# Mutating a minibinder against Deinococcus ComEA

The target was the competence protein ComEA from Deinococcus. All structures and binding effects described here came from computation, not from measurement.

Target sequence: MKSVPVRLLLAAALFAAPALTPALAQSSPAKPAAMSTMKVKKVNINTATLAQLQTIPGVGPKIAAEIVDYRPYNNLAKFRKEIGKYVKSAQLEKMVPYITLK

Starting binder: SELQRLMGLYMVEQLKSIGFDPRDVERFVAEFVRRMRRGELSGEQAELKRLFEEFVRTGDPDVRRRFNRLERKLYEEWLRRNQ

A model of the two together, with the target as the first chain:
């Protein structure tokens, strides 16, 4: 009767599987491209490392830590709600194009 | 105990997932678990254990967030002492 919570914890501990490696393997050599066709390299806010999060414009060490602390994000509304506590709305909206949840 | 083993596994995976060096993480957690098995945790280390136990009991994501934040703080402090 007392076994249920343990399975829940194990699943949570494994949710951030090494599937993160495809993003790193994808990183091509940086080539300057025309600004209008610049590929926006999106950062997955549910799985990215603290260093990867800091590649988002306006995200430093403190904001990256807050992003990690409020995981998981099911939608951008949660991101805006929780991270908007620490960042002005104009700056927050500048981050959104660099973010993916998948 | 099994709870102590699960806590160590969670601690390692949590810190690795946010990009800390796996070797340092494993050393930190091994030392933490060793102290925990010996009943030597105090202060914030004891609080970290209490938060894990509460999370296991409740499944509360706010408790998990507080655990993760405190674990990261303790790891960063440990890393500075062991540099």
């Amino acid at each position: 009767m007392k076994s249920v919570p343990v399975r829940l914890l194990l699943a949570a501990a494994l949710f951030a599987a090494p599937a993160l490696t495809p993003a790193l393997a994808q990183s091509s050599p940086a080539k300057p491209a025309a600004m209008s066709t610049m590929k926006v390299k999106k950062v997955n806010i549910n799985t990215a490392t603290l260093a990867q999060l800091q590649t988002i414009p306006g995200v430093g060490p403190k904001i990256a830590a807050e992003i990690v602390d409020y995981r998981p994000y099911n939608n951008l509304a949660k991101f805006r709600k929780e991270i908007g506590k620490y960042v002005k709305s104009a700056q927050l909206e500048k981050m959104v194009p660099y973010i993916t949840l998948k | 105990s099994e709870l102590q083993r699960l806590m160590g596994l969670y601690m390692v995976e949590q810190l690795k997932s946010i990009g800390f060096d796996p070797r340092d993480v494993e050393r930190f957690v091994a030392e933490f678990v060793r102290r925990m098995r010996r009943g030597e945790l105090s202060g914030e280390q004891a609080e970290l254990k209490r938060l894990f136990e509460e999370f296991v009991r409740t499944g509360d994501p706010d408790v998990r967030r507080r655990f993760n934040r405190l674990e990261r703080k303790l790891y960063e402090e440990w890393l500075r002492r062991n540099q």

## The binder's position 65

Trial 1 made the mutation R65H in the binder's helix 4, where Arg65 packed against the target's helical residues Asp69 and Tyr70. The predicted verdict was greatly reduced binding. The variant could not be placed reliably on the target, so its contacts were unknown, and the starting design remained the running best.

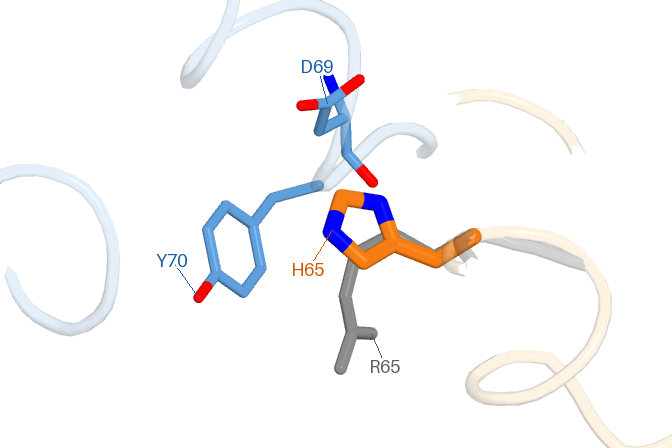
R65H laid onto the earlier pose near the target's Asp69 and Tyr70, with the old side chain gray, the new one orange and target residues blue. Throughout, dashed lines are the polar contacts of just the one model drawn; the discussion ignores those that don't recur across predictions.

Trial 2 replaced the same arginine by R65K. In this variant, the modelled bond with the target was much weaker than in the running best. Again no dependable complex emerged. Lysine kept the positive charge, which suggested that charge alone did not account for arginine's role in this design.

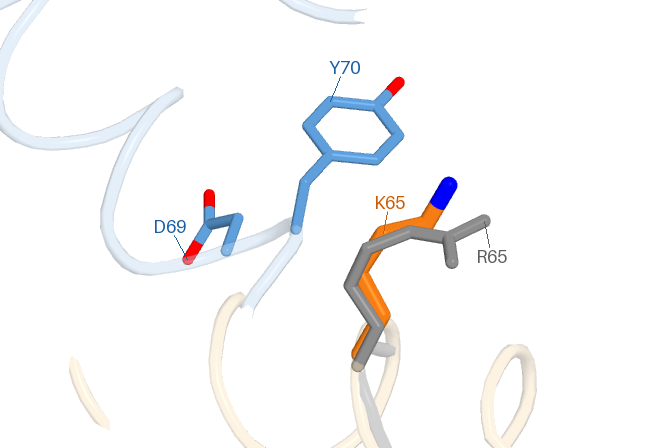
R65K laid onto the earlier pose near the target's Asp69 and Tyr70.

## Helix 1, its adjoining loop and the target's acidic patch

Trial 3 introduced E13R in the binder's helix 1, where Glu13 had no lasting contact with the target. With E13R, the predicted affinity rose. The binder shifted, and Arg13 grazed the target's Leu14 and Phe15. Such light contact did not readily explain the gain, but the variant became the running best.

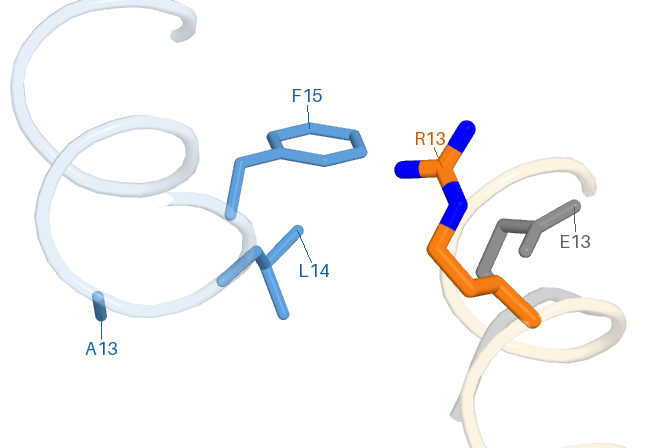
E13R with the target's Ala13, Leu14 and Phe15.

Trial 4 tested R69L in helix 4. The binder's Arg69 formed salt bridges with the target's Glu66 and Asp69 and packed against the latter. According to the prediction, the variant bound far worse than the running best. It had no reliable pose, probably because leucine offered neither charge nor hydrogen bonds to two neighbouring carboxylates.

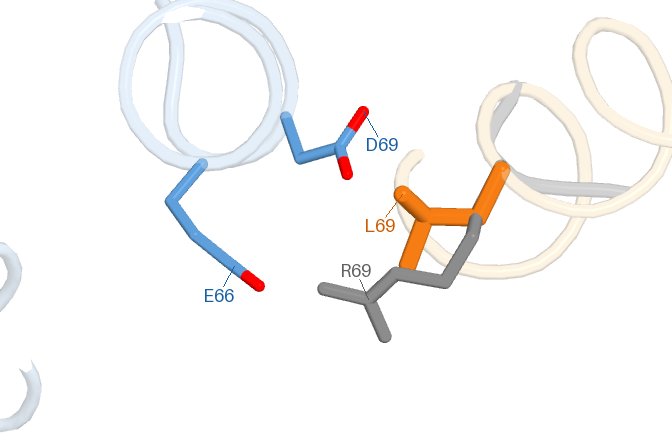
R69L laid onto the earlier pose near the target's Glu66 and Asp69.

Trial 5 made V12L in helix 1, where the binder's Val12 had no consistent partner on the target. The computed verdict was essentially unchanged binding. Although the pose moved, the larger leucine found no partner either, and the mutation was not kept.

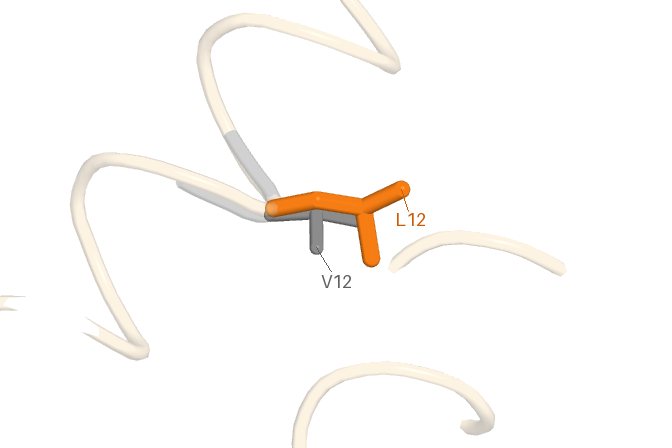
V12L, with the old binder laid onto the new pose and no target residue close enough to draw.

Trial 6 examined F20Y in the loop after helix 1, where the binder's Phe20 lightly touched the target's helical Leu50. In the F20Y variant, the predicted bond was weaker than in the running best. Tyr20 made similarly light contact, while the binder's Arg69 stopped packing against the target's Asp69. The added hydroxyl may have suited the nonpolar leucine poorly and disturbed the fit elsewhere. Phenylalanine stayed.

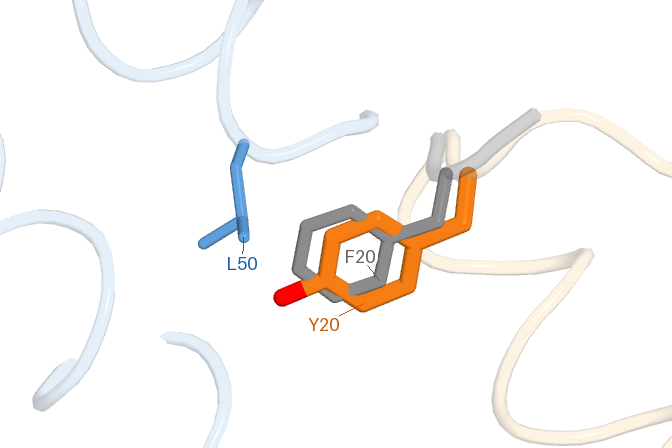
F20Y with the target's Leu50.

## Around the target's Val68 and Asp69, and the periphery

Trial 7 returned to R65H, now in the binder carrying E13R, whose Arg65 still lay against the target's Asp69 and Tyr70. With R65H, the predicted affinity rose, and this variant became the running best.

His65 kept both packing partners, but the pose shifted. The binder's Arg64 gave up a hydrogen bond to the backbone of the target's Arg71 and settled against the loop residue Pro72, close to the like charge of the target's Lys78. The binder's Asn68 gained a hydrogen bond to the backbone of the target's Asp69, while the binder's Arg69 lost its salt bridge to that residue. The shorter histidine may have let helix 4 seat differently. Only E13R distinguished this variant from that of trial 1, so the value of histidine depended on the rest of the binder.

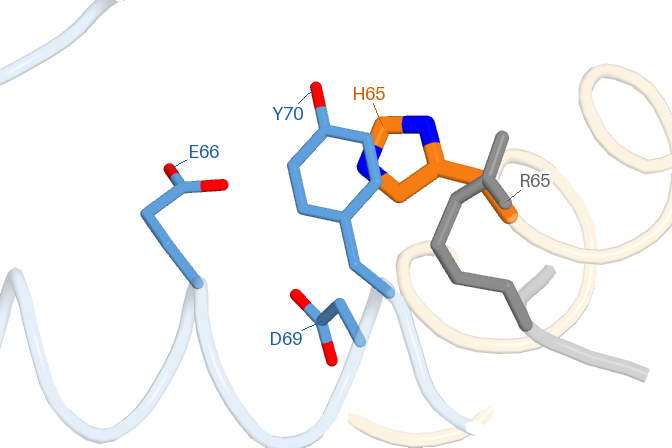
R65H with the target's Glu66, Asp69 and Tyr70.

Trial 8 placed Q14W in helix 1, where the binder's Gln14 just brushed the target's helical Val68. According to the prediction, the variant bound far worse than the running best. No trustworthy pose was found. A large aromatic ring can cover a valine well, but this particular binder apparently could not accommodate it.

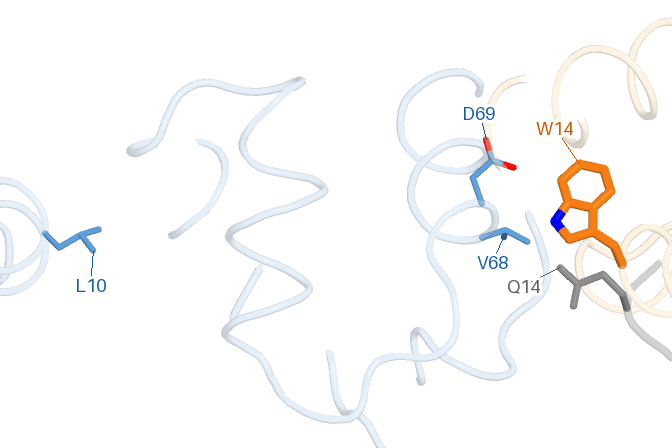
Q14W with the target's Leu10, Val68 and Asp69.

Trial 9 made R57K in helix 3, where the binder's Arg57 had marginal contact with the target's Arg7. The predicted verdict was about the same binding. The pose shifted and Lys57 had no stable contact, suggesting that this glancing encounter between like charges mattered little. Arginine was retained.

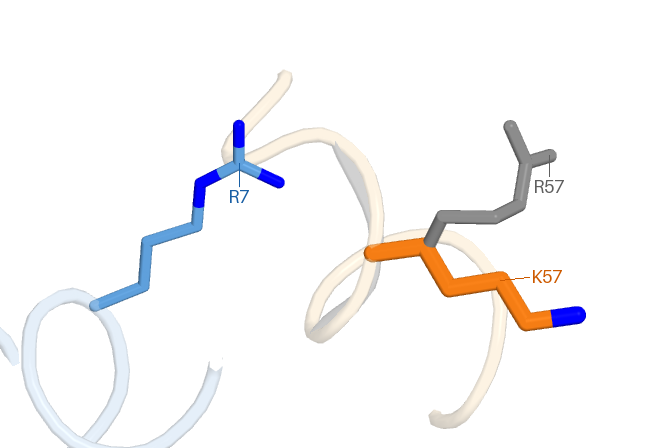
R57K near the target's Arg7, with the old binder laid onto the new pose.

Trial 10 repeated V12L in the binder that now carried His65, with Val12 still lacking a regular target contact. In this variant, the modelled bond was about as strong as in the running best. Once more the pose moved without leucine engaging the target, and the running best stood.

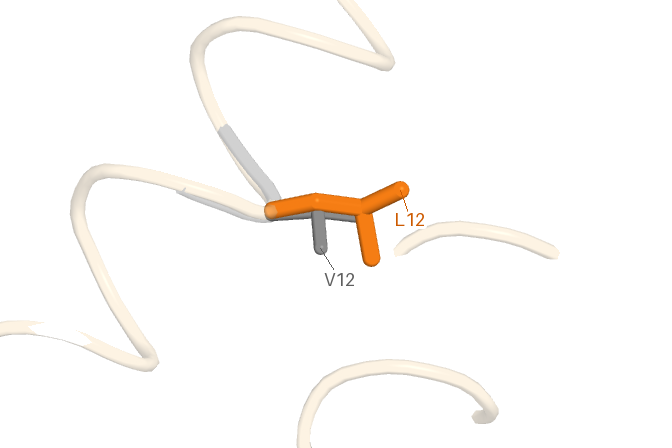
V12L, with the old binder laid onto the new pose and no target residue within drawing range.

Trial 11 combined V12L and Q14W in helix 1 with P61D in helix 4. Of the binder's three old residues, Gln14 skimmed the target's Val68, while Val12 and Pro61 had no persistent contacts. With these mutations, the predicted affinity rose sharply, and all three were carried forward.

Trp14 packed against the target's Val68, Asp61 formed a salt bridge with the target's helical Lys78, and Leu12 remained unengaged. Asp61 may also have offset the repulsion between that lysine and the binder's Arg64, securing a pose in which tryptophan fitted. No single mutation could be credited: alone, V12L had been neutral and Q14W very unfavorable, and P61D was never tested separately.

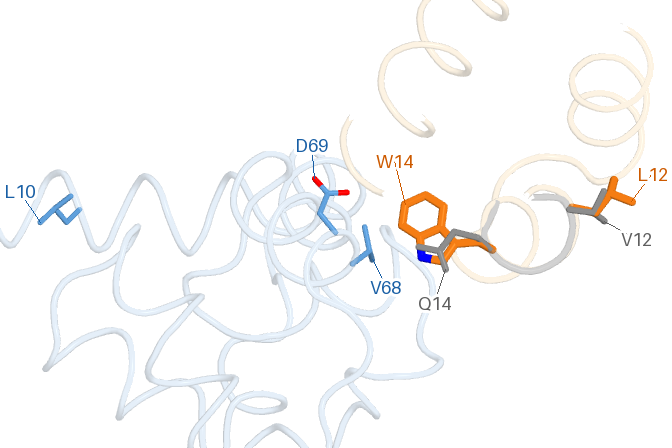
Q14W and V12L with the target's Leu10, Val68 and Asp69.

## Helix 4 and the target's Leu50–Val68 patch

Trial 12 restored arginine through H65R, replacing the binder's histidine that rested on the target's Asp69 and Tyr70. According to the prediction, the variant bound far worse than the running best.

Arg65 touched the same two residues, but the pose shifted. The binder's Arg64 regained its hydrogen bond to the backbone of the target's Arg71 and left Pro72. The binder also lost the salt bridge from Asp61 to Lys78 and the hydrogen bond from Asn68 to the Asp69 backbone. This largely reversed the rearrangement of trial 7, suggesting that position 65 acted by setting where its neighbours lay.

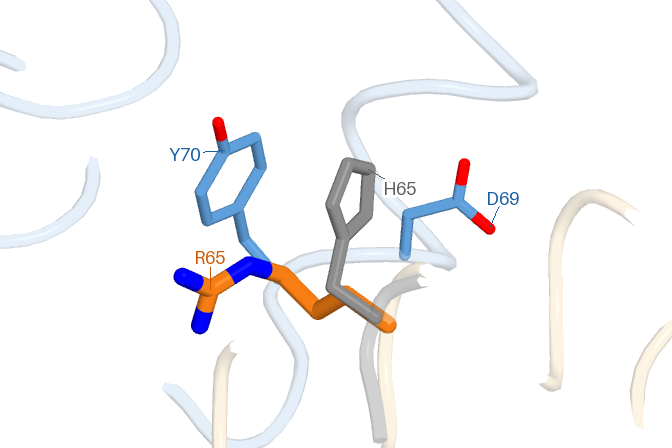
H65R near the target's Asp69 and Tyr70, with the old binder laid onto the new pose.

Trial 13 applied W14I to the binder's tryptophan, which covered the target's Val68. The computed verdict was greatly reduced binding. The complex could no longer be modelled with confidence. Isoleucine is also nonpolar, so this design probably relied on the reach and broad face of the indole ring.

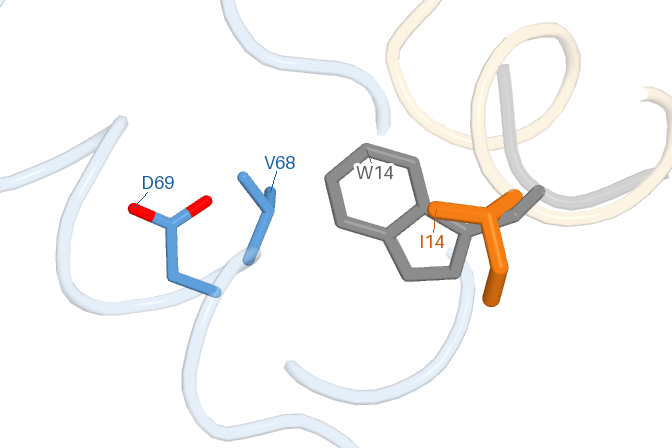
W14I laid onto the earlier pose near the target's Val68 and Asp69.

Trial 14 shortened the binder's Arg64, which packed against the target's Pro72, by R64A. In this variant, the predicted bond was much weaker than in the running best. Ala64 made no sustained contact, presumably because a methyl group could not reach the proline ring.

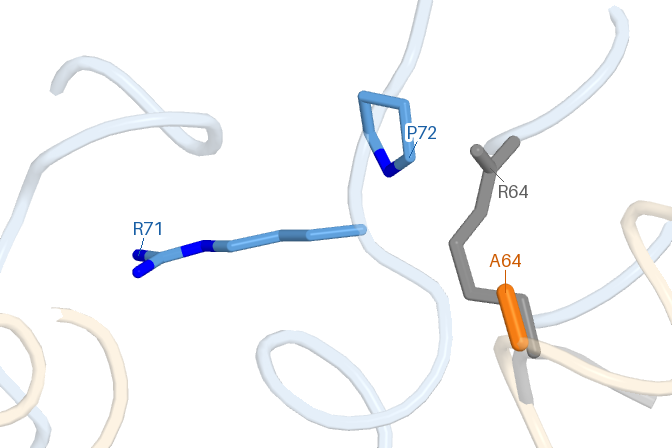
R64A with the target's Arg71 and Pro72.

Trial 15 made F20I in the binder's loop, where Phe20 now packed against the target's Leu50. With F20I, the predicted affinity fell steeply. No convincing pose remained. Together with the tyrosine result, this suggested that the site favored a flat ring without a polar group.

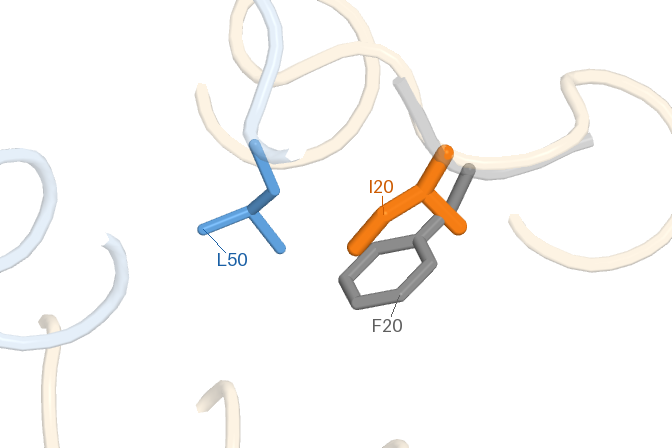
F20I laid onto the earlier pose near the target's Leu50.

Trial 16 combined I18P, R64K and R72K. In helix 1, the binder's Ile18 packed against the target's Leu50 and Val68 and shared a backbone hydrogen bond with Leu50. In helix 4, Arg64 lay on the target's Pro72, while Arg72 packed against the target's Ala65 and formed a salt bridge with its Asp69. According to the prediction, the variant bound far worse than the running best.

Its position on the target was unresolved. Proline could have distorted the helix and its backbone pairing, and the lysines lacked arginine's broad guanidinium group, but these effects could not be separated.

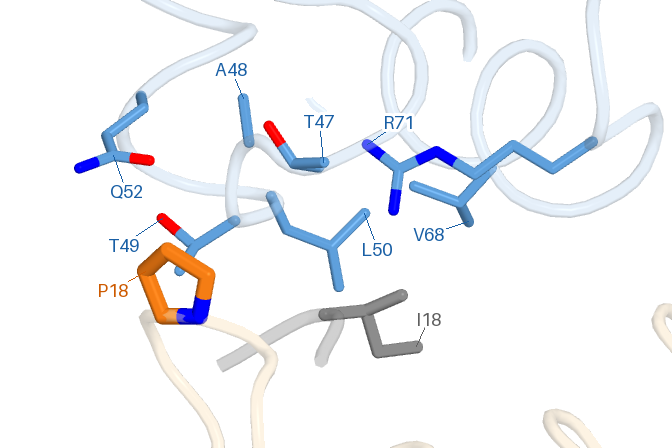
I18P laid onto the earlier pose near target residues including Thr49, Leu50, Val68 and Arg71.

## What the target wants from a binder

The best design overall came from trial 11 and carried V12L, E13R, Q14W, P61D and R65H. It had a confidently modelled interface and was predicted to bind far better than the starting design.

Final binder: SELQRLMGLYMLRWLKSIGFDPRDVERFVAEFVRRMRRGELSGEQAELKRLFEEFVRTGDDDVRHRFNRLERKLYEEWLRRNQ

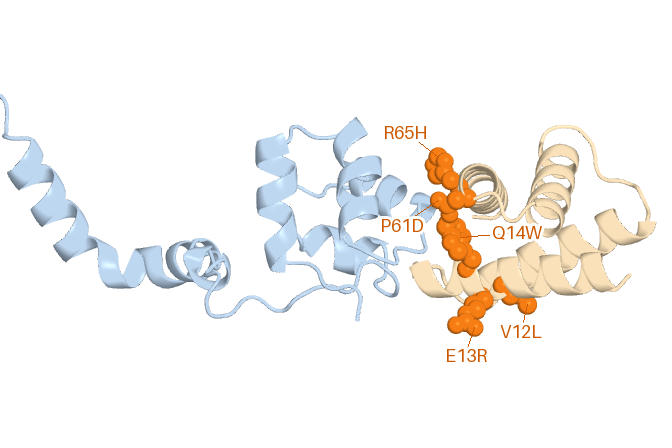
The final complex, with the target pale blue, the binder pale orange and side chains that differ from the start shown as orange spheres.

The predictions favored nonpolar cover for the target's Leu50 and Val68, supplied by the binder's Trp14, Ile18 and Phe20, with Ile18 also pairing with the Leu50 backbone. They favored positive, hydrogen-bonding side chains at the target's acidic patch. There the binder's Arg69 paired with Glu66 and hydrogen-bonded to Tyr86, its Arg72 paired with Asp69, and its Asn68 bonded to the backbone of Asp69 and Arg71.

Further along helix 4, the favored arrangement had a compact His65 against the target's Asp69 and Tyr70, a long Arg64 reaching its Pro72, and an acidic Asp61 facing its Lys78. The conservative swaps at binder positions 12 and 57 mattered little on their own.

The predictions argued against isoleucine at binder positions 14 and 20, tyrosine at 20, alanine at 64, lysine at 65, leucine at 69, and proline at 18 combined with lysines at 64 and 72. His65 and Trp14 were each favored only alongside other mutations, so both are best carried over together with the residues that accompanied them.